Student: The target is a PaaI family thioesterase from Marinobacterium.

Target sequence: MQQLLDLVKQAHVSGDYQPLVDLIPYARVLGVQCECYGEEVIFRLPARPDNIGNPTIPAIHGGVIASFMELTALFQLTLQLPQPGLAKIIDFSLDYMRAGLDRDTFAICHISRQGRRVGNCSVLAWQERKSKPIAQARAHFLLDTDKES

Starting minibinder: GRILTAREIAEIVRRGVAEGKTAAEIVEEVRRQADLPSFLLPQVLATIAELKAIRRGDPFGEGLRVHVPLVPYEDLPPEDQERLRRLQ

In silico complex, binder last:
């Protein structure tokens, strides 16, 4: 955990968040990447044959899109909250709007601060234009208050 | 533990759906074959829903909604349950 704190601090200084993404083995399997565009961190799921679910269309597995969006939320909470692991995601709701085609997919997460104990965040995923997303999601999370100690 | 690829997870899920298994049974099957971190649960549940939509003749799954409870709501302290109701 001290090592994770150091990696987050280094990422904020350098602007390179990929080492944090690479800590999660399944993120490496999917090929998840992250890039900074100004002050915004955008996550990218590159086109890969193993991520294609329906080869006839072709379309990315809906499940892969779901995991990518959950990972996006997890990483954003890790980067943005004062300490890694402060938040625990308790649920995740997805709306699929159109098929994810065999091309790069992008996602961002916005955190809403609804209270001191509970919050939510939203994830938007798109391929060509952010204004025409392929999926959107909302998650609730709890903030660790040390009340259990 | 062994990390399953998306293709391997999809095959387990496809087989379970064809056999009429519940979502809970399919999640346990994936867990038996690999360590399944919590972030893989959305993948399994969304894959199940997508496959069922395809079987009903909706191969794109447009408008499909999936809810993934990572922590059972009833296991939360009552104060947190109330806070979550207010957010909705």

Tutor: Every structure here, and every gain, loss or tie, is a computational estimate rather than a measurement.

Student: How does V66->T affect the binder compared with the starting design?

Tutor: It is predicted to underperform, so the start remains our baseline. V66, in the binder's strand, makes a backbone hydrogen bond with target L94 and rests against target Y96. Threonine has a similar shape but trades a methyl for a hydroxyl, which may suit that aromatic neighbor poorly. The variant has no reliable pose, so its contacts are unknown.

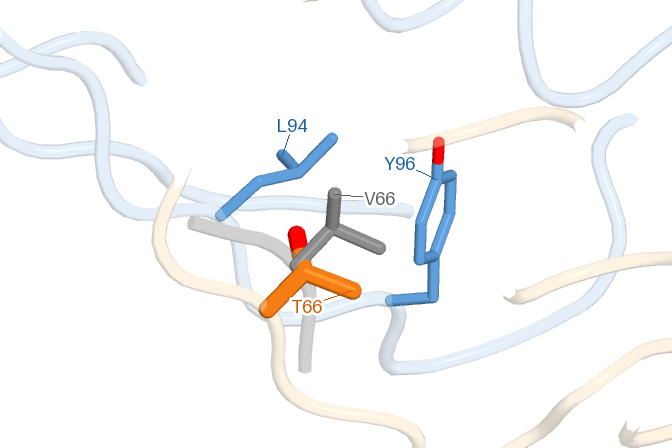
V66->T beside target L94 and Y96, with the old side chain gray, the new one orange and target residues blue. These views use one predicted model apiece and draw its polar contacts as dashes; some don't hold up in repeat predictions, and the text doesn't count them.

Student: True or false: the design with L40->M and R83->E binds less tightly than the baseline.

Tutor: False; it is predicted to bind more tightly, and becomes the baseline. In the binder's third helix, M40 lies against target Y26 as leucine did. In its fourth, R83 sat near target R117, positive beside positive, whereas E83 accepts hydrogen bonds from the backbone of target R116, R117 and V118. Relieving that repulsion plausibly helps, though the two replacements are not tested separately.

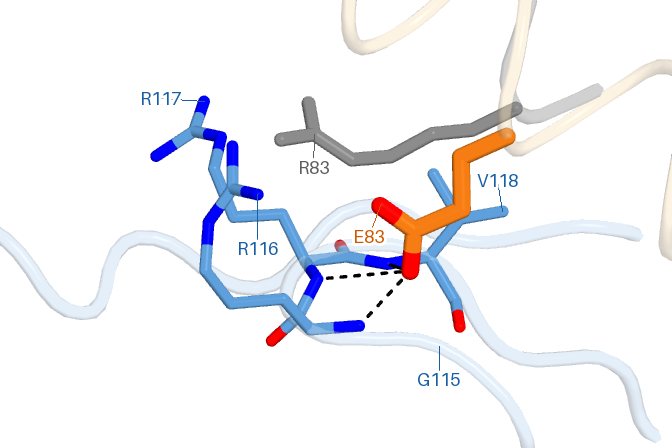
R83->E with target G115, R116, R117 and V118.

Student: Does V66->N show enhanced affinity over the baseline?

Tutor: No, predicted affinity is greatly diminished. Again no pose can be trusted. Both polar replacements fare worse than valine, suggesting that the spot beside target Y96 needs a nonpolar group. Asparagine also lacks the branching next to the backbone that favors a strand, which might explain its larger loss.

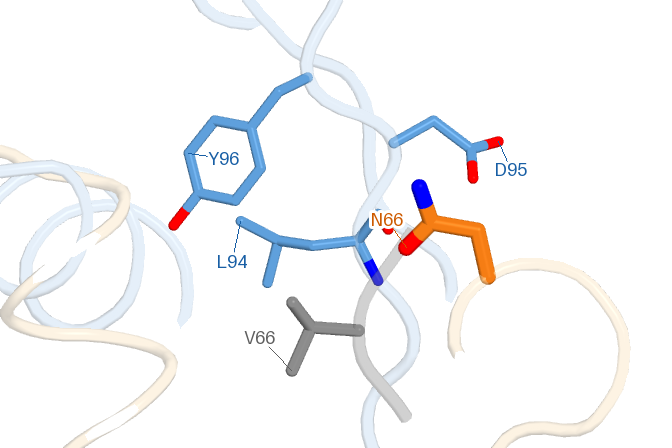
V66->N, laid onto the earlier design's pose, with target L94, D95 and Y96.

Student: Would E62->R with L84->I make this a weaker binder?

Tutor: Not weaker, just about equivalent in the predictions, so the baseline stays. The binder's loop residue E62 lay against target R98, while R62 only grazes target Y96 and M97. In the fourth helix, I84 keeps leucine's contacts with target V118 and H140 but loses I90. Binder L87 meanwhile trades target Q114 for R113 and N120. These shifts may be minor, or may cancel.

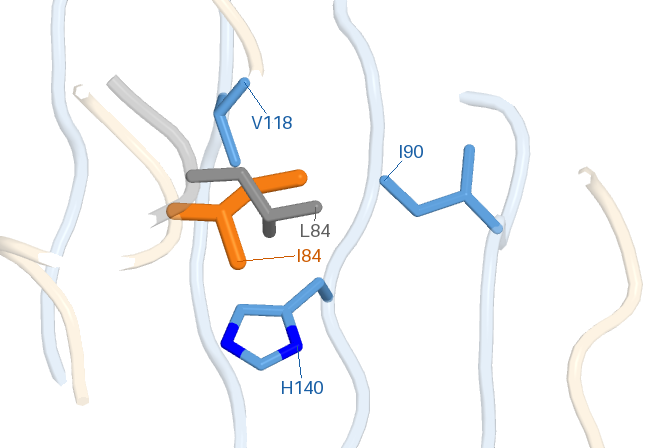
L84->I with target I90, V118 and H140.

Student: Weaker or stronger: the binder with A6->M and F39->L?

Tutor: Weaker, by prediction, and neither is kept. In the first helix, M6 settles against target Y26, L30 and V64, where alanine made only glancing contacts. But F39, in the third helix, spanned target I24, Y26, E70 and L71, and leucine reaches only the last two. Binder I3 and Q43 also lose packing against target Y26. The broad ring may be needed to cover this patch, although methionine could share the blame.

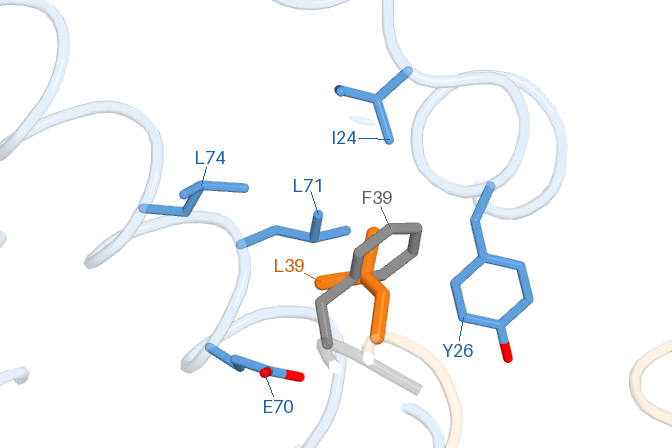
F39->L with target I24, Y26, E70, L71 and L74.

Student: Say we engineer L76->Q into the binder. Gain, loss, or no real change?

Tutor: A predicted loss, so leucine stays. This loop residue only brushed target I90 and L142. Glutamine actually makes firmer contact with target L142, while binder F39 loses touch with target E70. The contacts give no clear explanation, though an amide may be a poor match for these greasy neighbors.

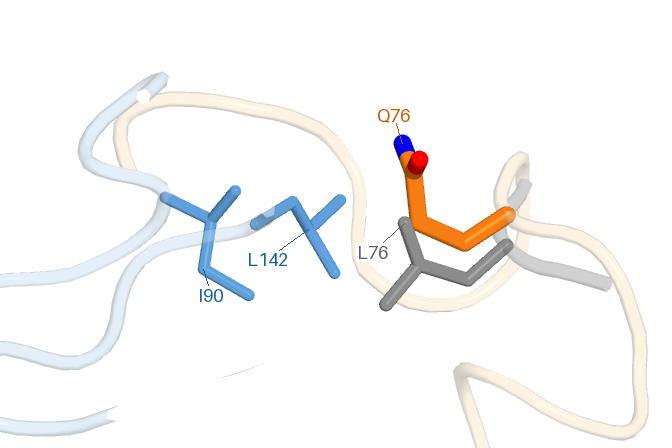
L76->Q with target I90 and L142.

Student: How do F60->E and Q88->S compare with the baseline?

Tutor: The pair probably underperforms in the predictions, and is dropped. The binder's loop residue F60 lay against target I57 and A99. Glutamate keeps I57 and adds a hydrogen bond to target N54, but gives up A99. At the binder's tail, serine skims target H140 just as glutamine did. Losing the A99 contact may matter, but the pairing leaves that open.

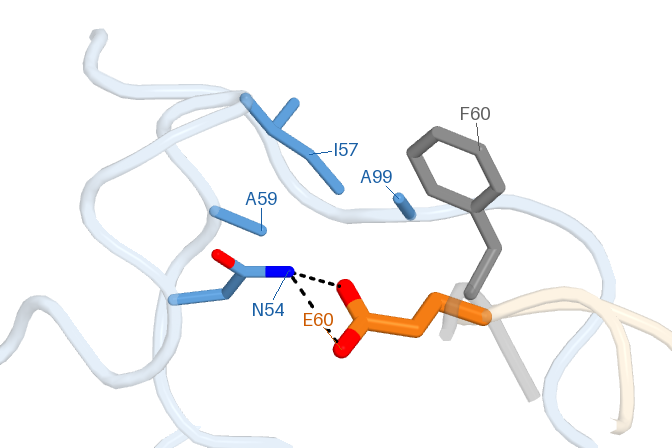
F60->E with target N54, I57, A59 and A99.

Student: True or false: the G61->L design binds less tightly than the baseline.

Tutor: False; it is predicted to bind far more tightly, and is the new baseline. Glycine, with no side chain, hardly reached target Y96. Leucine packs against that ring, and neighboring binder F60 gains a backbone hydrogen bond with target A99. Leucine likely both buries nonpolar surface and steadies the loop, outweighing the contacts that binder F39 and E62 lose with target E70 and R98.

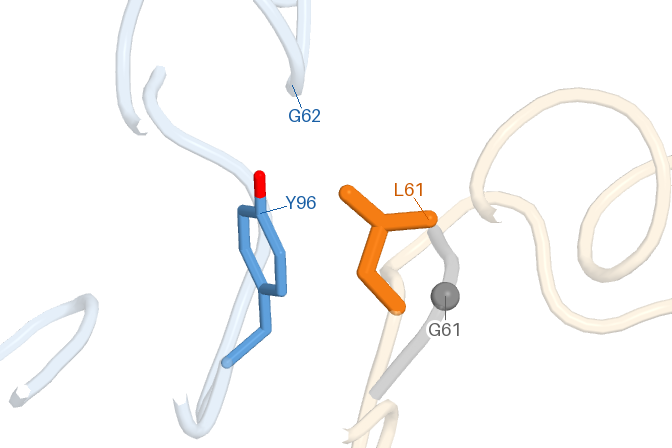
G61->L with target G62 and Y96.

Student: Do M40->Q and L61->W together enhance affinity?

Tutor: No, computed affinity is sharply diminished, and the baseline holds. Q40 still lies against target Y26. Tryptophan touches more than leucine did, reaching target G62, R98 and A99 as well as Y96, yet the backbone bond between binder F60 and target A99 disappears. The bulky ring may push the loop out of place, though glutamine could contribute.

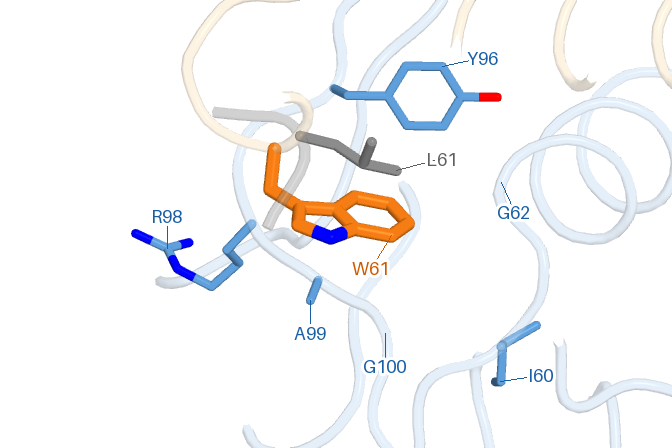
L61->W with target I60, G62, Y96, R98, A99 and G100.

Student: Can you tell me whether P42->H makes a weaker binder?

Tutor: Yes, a much weaker one is predicted, so it is set aside. Proline, in the third helix, fitted against target A66 and E70. Histidine keeps both, hydrogen bonds to E70 and reaches target F92. Those added contacts do not explain the loss; perhaps the ring is too large for the space.

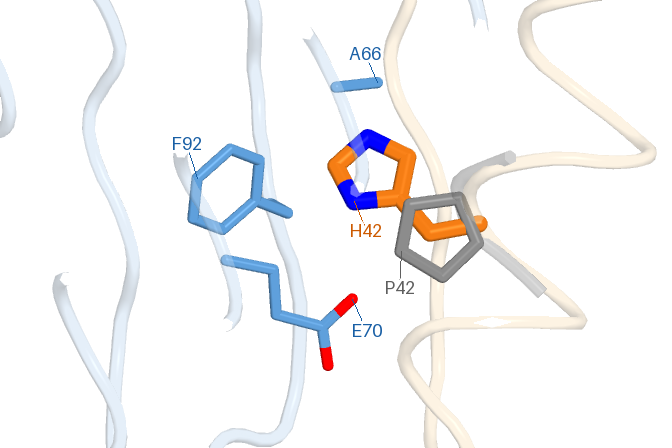
P42->H with target A66, E70 and F92.

Student: Weaker or stronger with M40->Q and F60->Y?

Tutor: Neither; predicted binding is about the same, and the baseline is unchanged. Q40 leaves methionine's place against target Y26 and only grazes target S67, E70 and L71. Y60 preserves phenylalanine's contacts with target I57 and A99, including the backbone bond. Glutamine seems tolerable here, which points toward tryptophan as the trouble in the earlier pair.

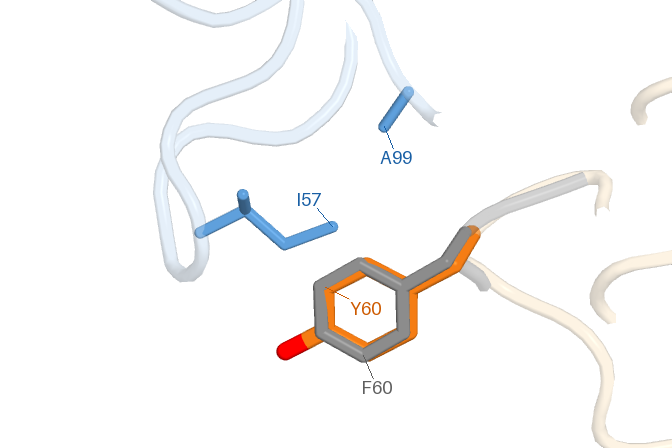
F60->Y with target I57 and A99.

Student: Suppose we introduce L61->V. Gain, loss, or no real change?

Tutor: A large predicted loss, so leucine remains. The shorter valine scarcely reaches target Y96, and the backbone bond between binder F60 and target A99 goes too. Being nonpolar is apparently not enough: this position seems to need leucine's length and shape.

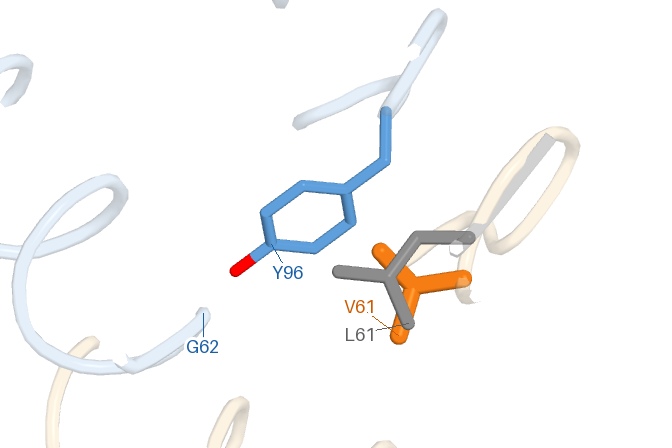
L61->V with target G62 and Y96.

Student: How does the design with R14->Y and L61->R measure up?

Tutor: It is predicted to fall below the baseline, and is not kept. R14, in the first helix, had no lasting target contact, and tyrosine merely brushes target H61. R61 hydrogen bonds to the backbone of target I60, but leucine's packing on target Y96 is gone, as is binder F60's bond to target A99. That echoes the valine result, though this design does not isolate arginine.

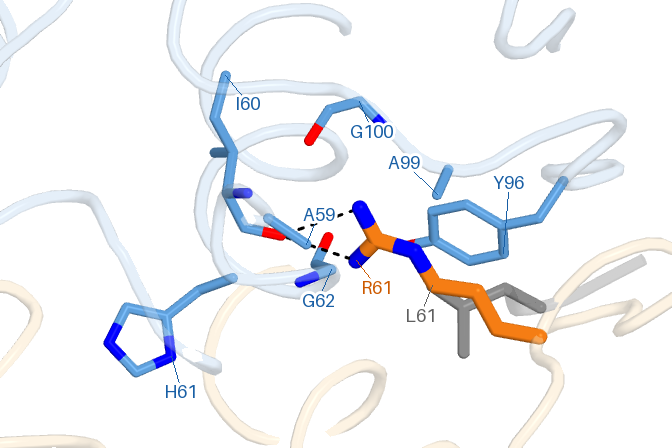
L61->R with target A59, I60, H61, G62, Y96, A99 and G100.

Student: True or false: L4->N binds less tightly than the baseline.

Tutor: True, according to the prediction, so L4 stays. Near the binder's N-terminus, it only skimmed target Y26 and V29, and asparagine makes no persistent contact. Binder F39 also loses target I24, and binder Q43 loses target V64. The effect may be indirect, with leucine helping to position those residues.

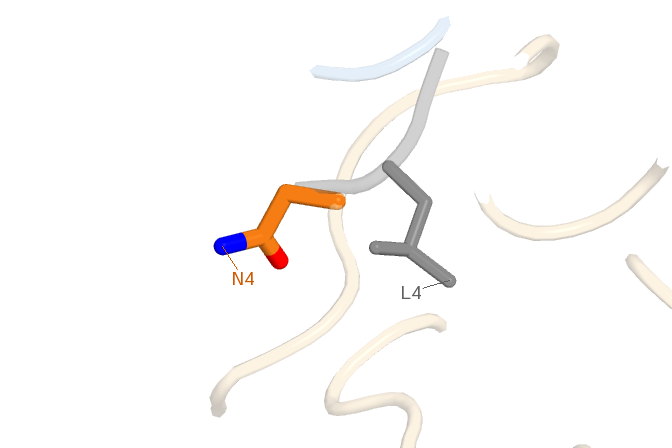
L4->N, with no target residue close enough to be drawn.

Student: Does combining P42->T with F60->R enhance affinity?

Tutor: Yes, predicted affinity is enhanced, and this becomes the baseline. T42 keeps proline's contact with target A66 and hydrogen bonds to target E70, which also gains bonds from binder S38 and the backbone of F39. R60 retains phenylalanine's contacts with target I57 and A99, backbone bond included. Histidine also bonded to target E70, so threonine's advantage may be doing so compactly, but the credit belongs to the pair.

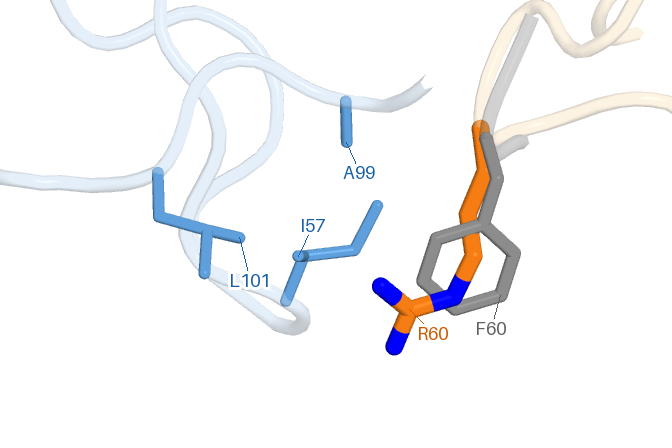
F60->R with target I57, A99 and L101.

Student: Would A6->P with V71->I weaken the binder?

Tutor: Not weaker; the prediction is stronger, and both are kept. Proline, at the start of the first helix where its rigid ring is easily accommodated, packs against target L30 and V64, which alanine only grazed. In the loop after the strand, I71 keeps valine's contacts with target K88 and I90 and its backbone bond to I90. Binder L76 gains packing on target I90 while binder L70 loses it, and binder I9 loses target Y26. Snugger nonpolar packing may explain the gain, from either replacement or both.

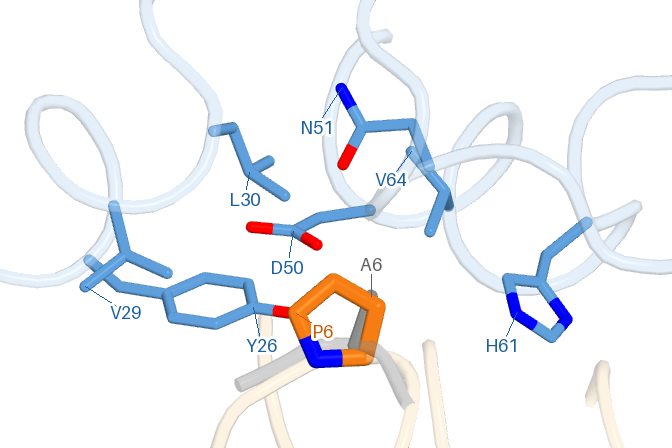
A6->P with target Y26, V29, L30, D50, N51, H61 and V64.

Student: Which design is best overall?

Tutor: That last one, predicted to bind far better than the start, with a confidently modelled interface. It carries A6->P, L40->M, P42->T, F60->R, G61->L, V71->I and R83->E.

Final sequence: GRILTPREIAEIVRRGVAEGKTAAEIVEEVRRQADLPSFMLTQVLATIAELKAIRRGDPRLEGLRVHVPLIPYEDLPPEDQEELRRLQ

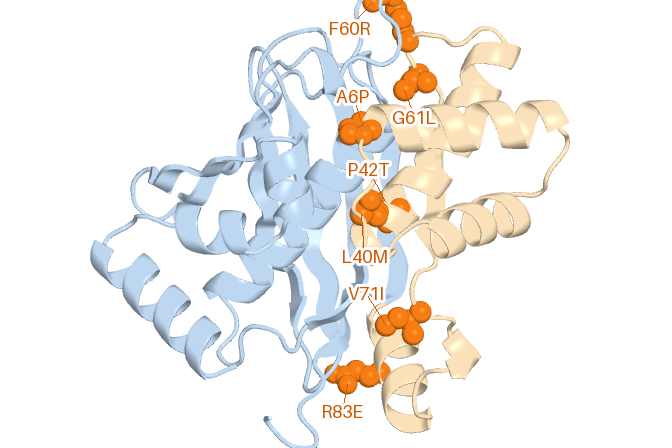
The final complex, with the target pale blue, the binder pale orange and side chains that differ from the start as orange spheres.

Student: What does this target want from a binder?

Tutor: The predictions favor backbone pairing along the target's strand from I90 to Y96, supplied by binder residues 64, 66, 68, 70 and 71. Around target Y96 they favor well-fitted nonpolar side chains, valine at binder 66 and leucine at 61. Binder 60 can be aromatic or arginine, provided it keeps its hold on target I57 and A99.

Against the target's helices, the favored design has the broad ring of F39, a compact hydrogen-bond donor at 42 for target E70, Q43 bonding to target Y26 and S67, and proline at 6 beside target L30 and V64. Near target R117 it has the acidic D80 and E83. Preferences drawn from paired replacements are less certain.

The predictions argue against polar replacements at binder 4, 66 and 76, histidine at 42, and a shorter side chain at 61. They probably also disfavor a bulkier or charged one at 61 and a positive charge at 83. Extra contacts alone are a poor guide: the favored side chains fit while preserving their neighbors' hydrogen bonds.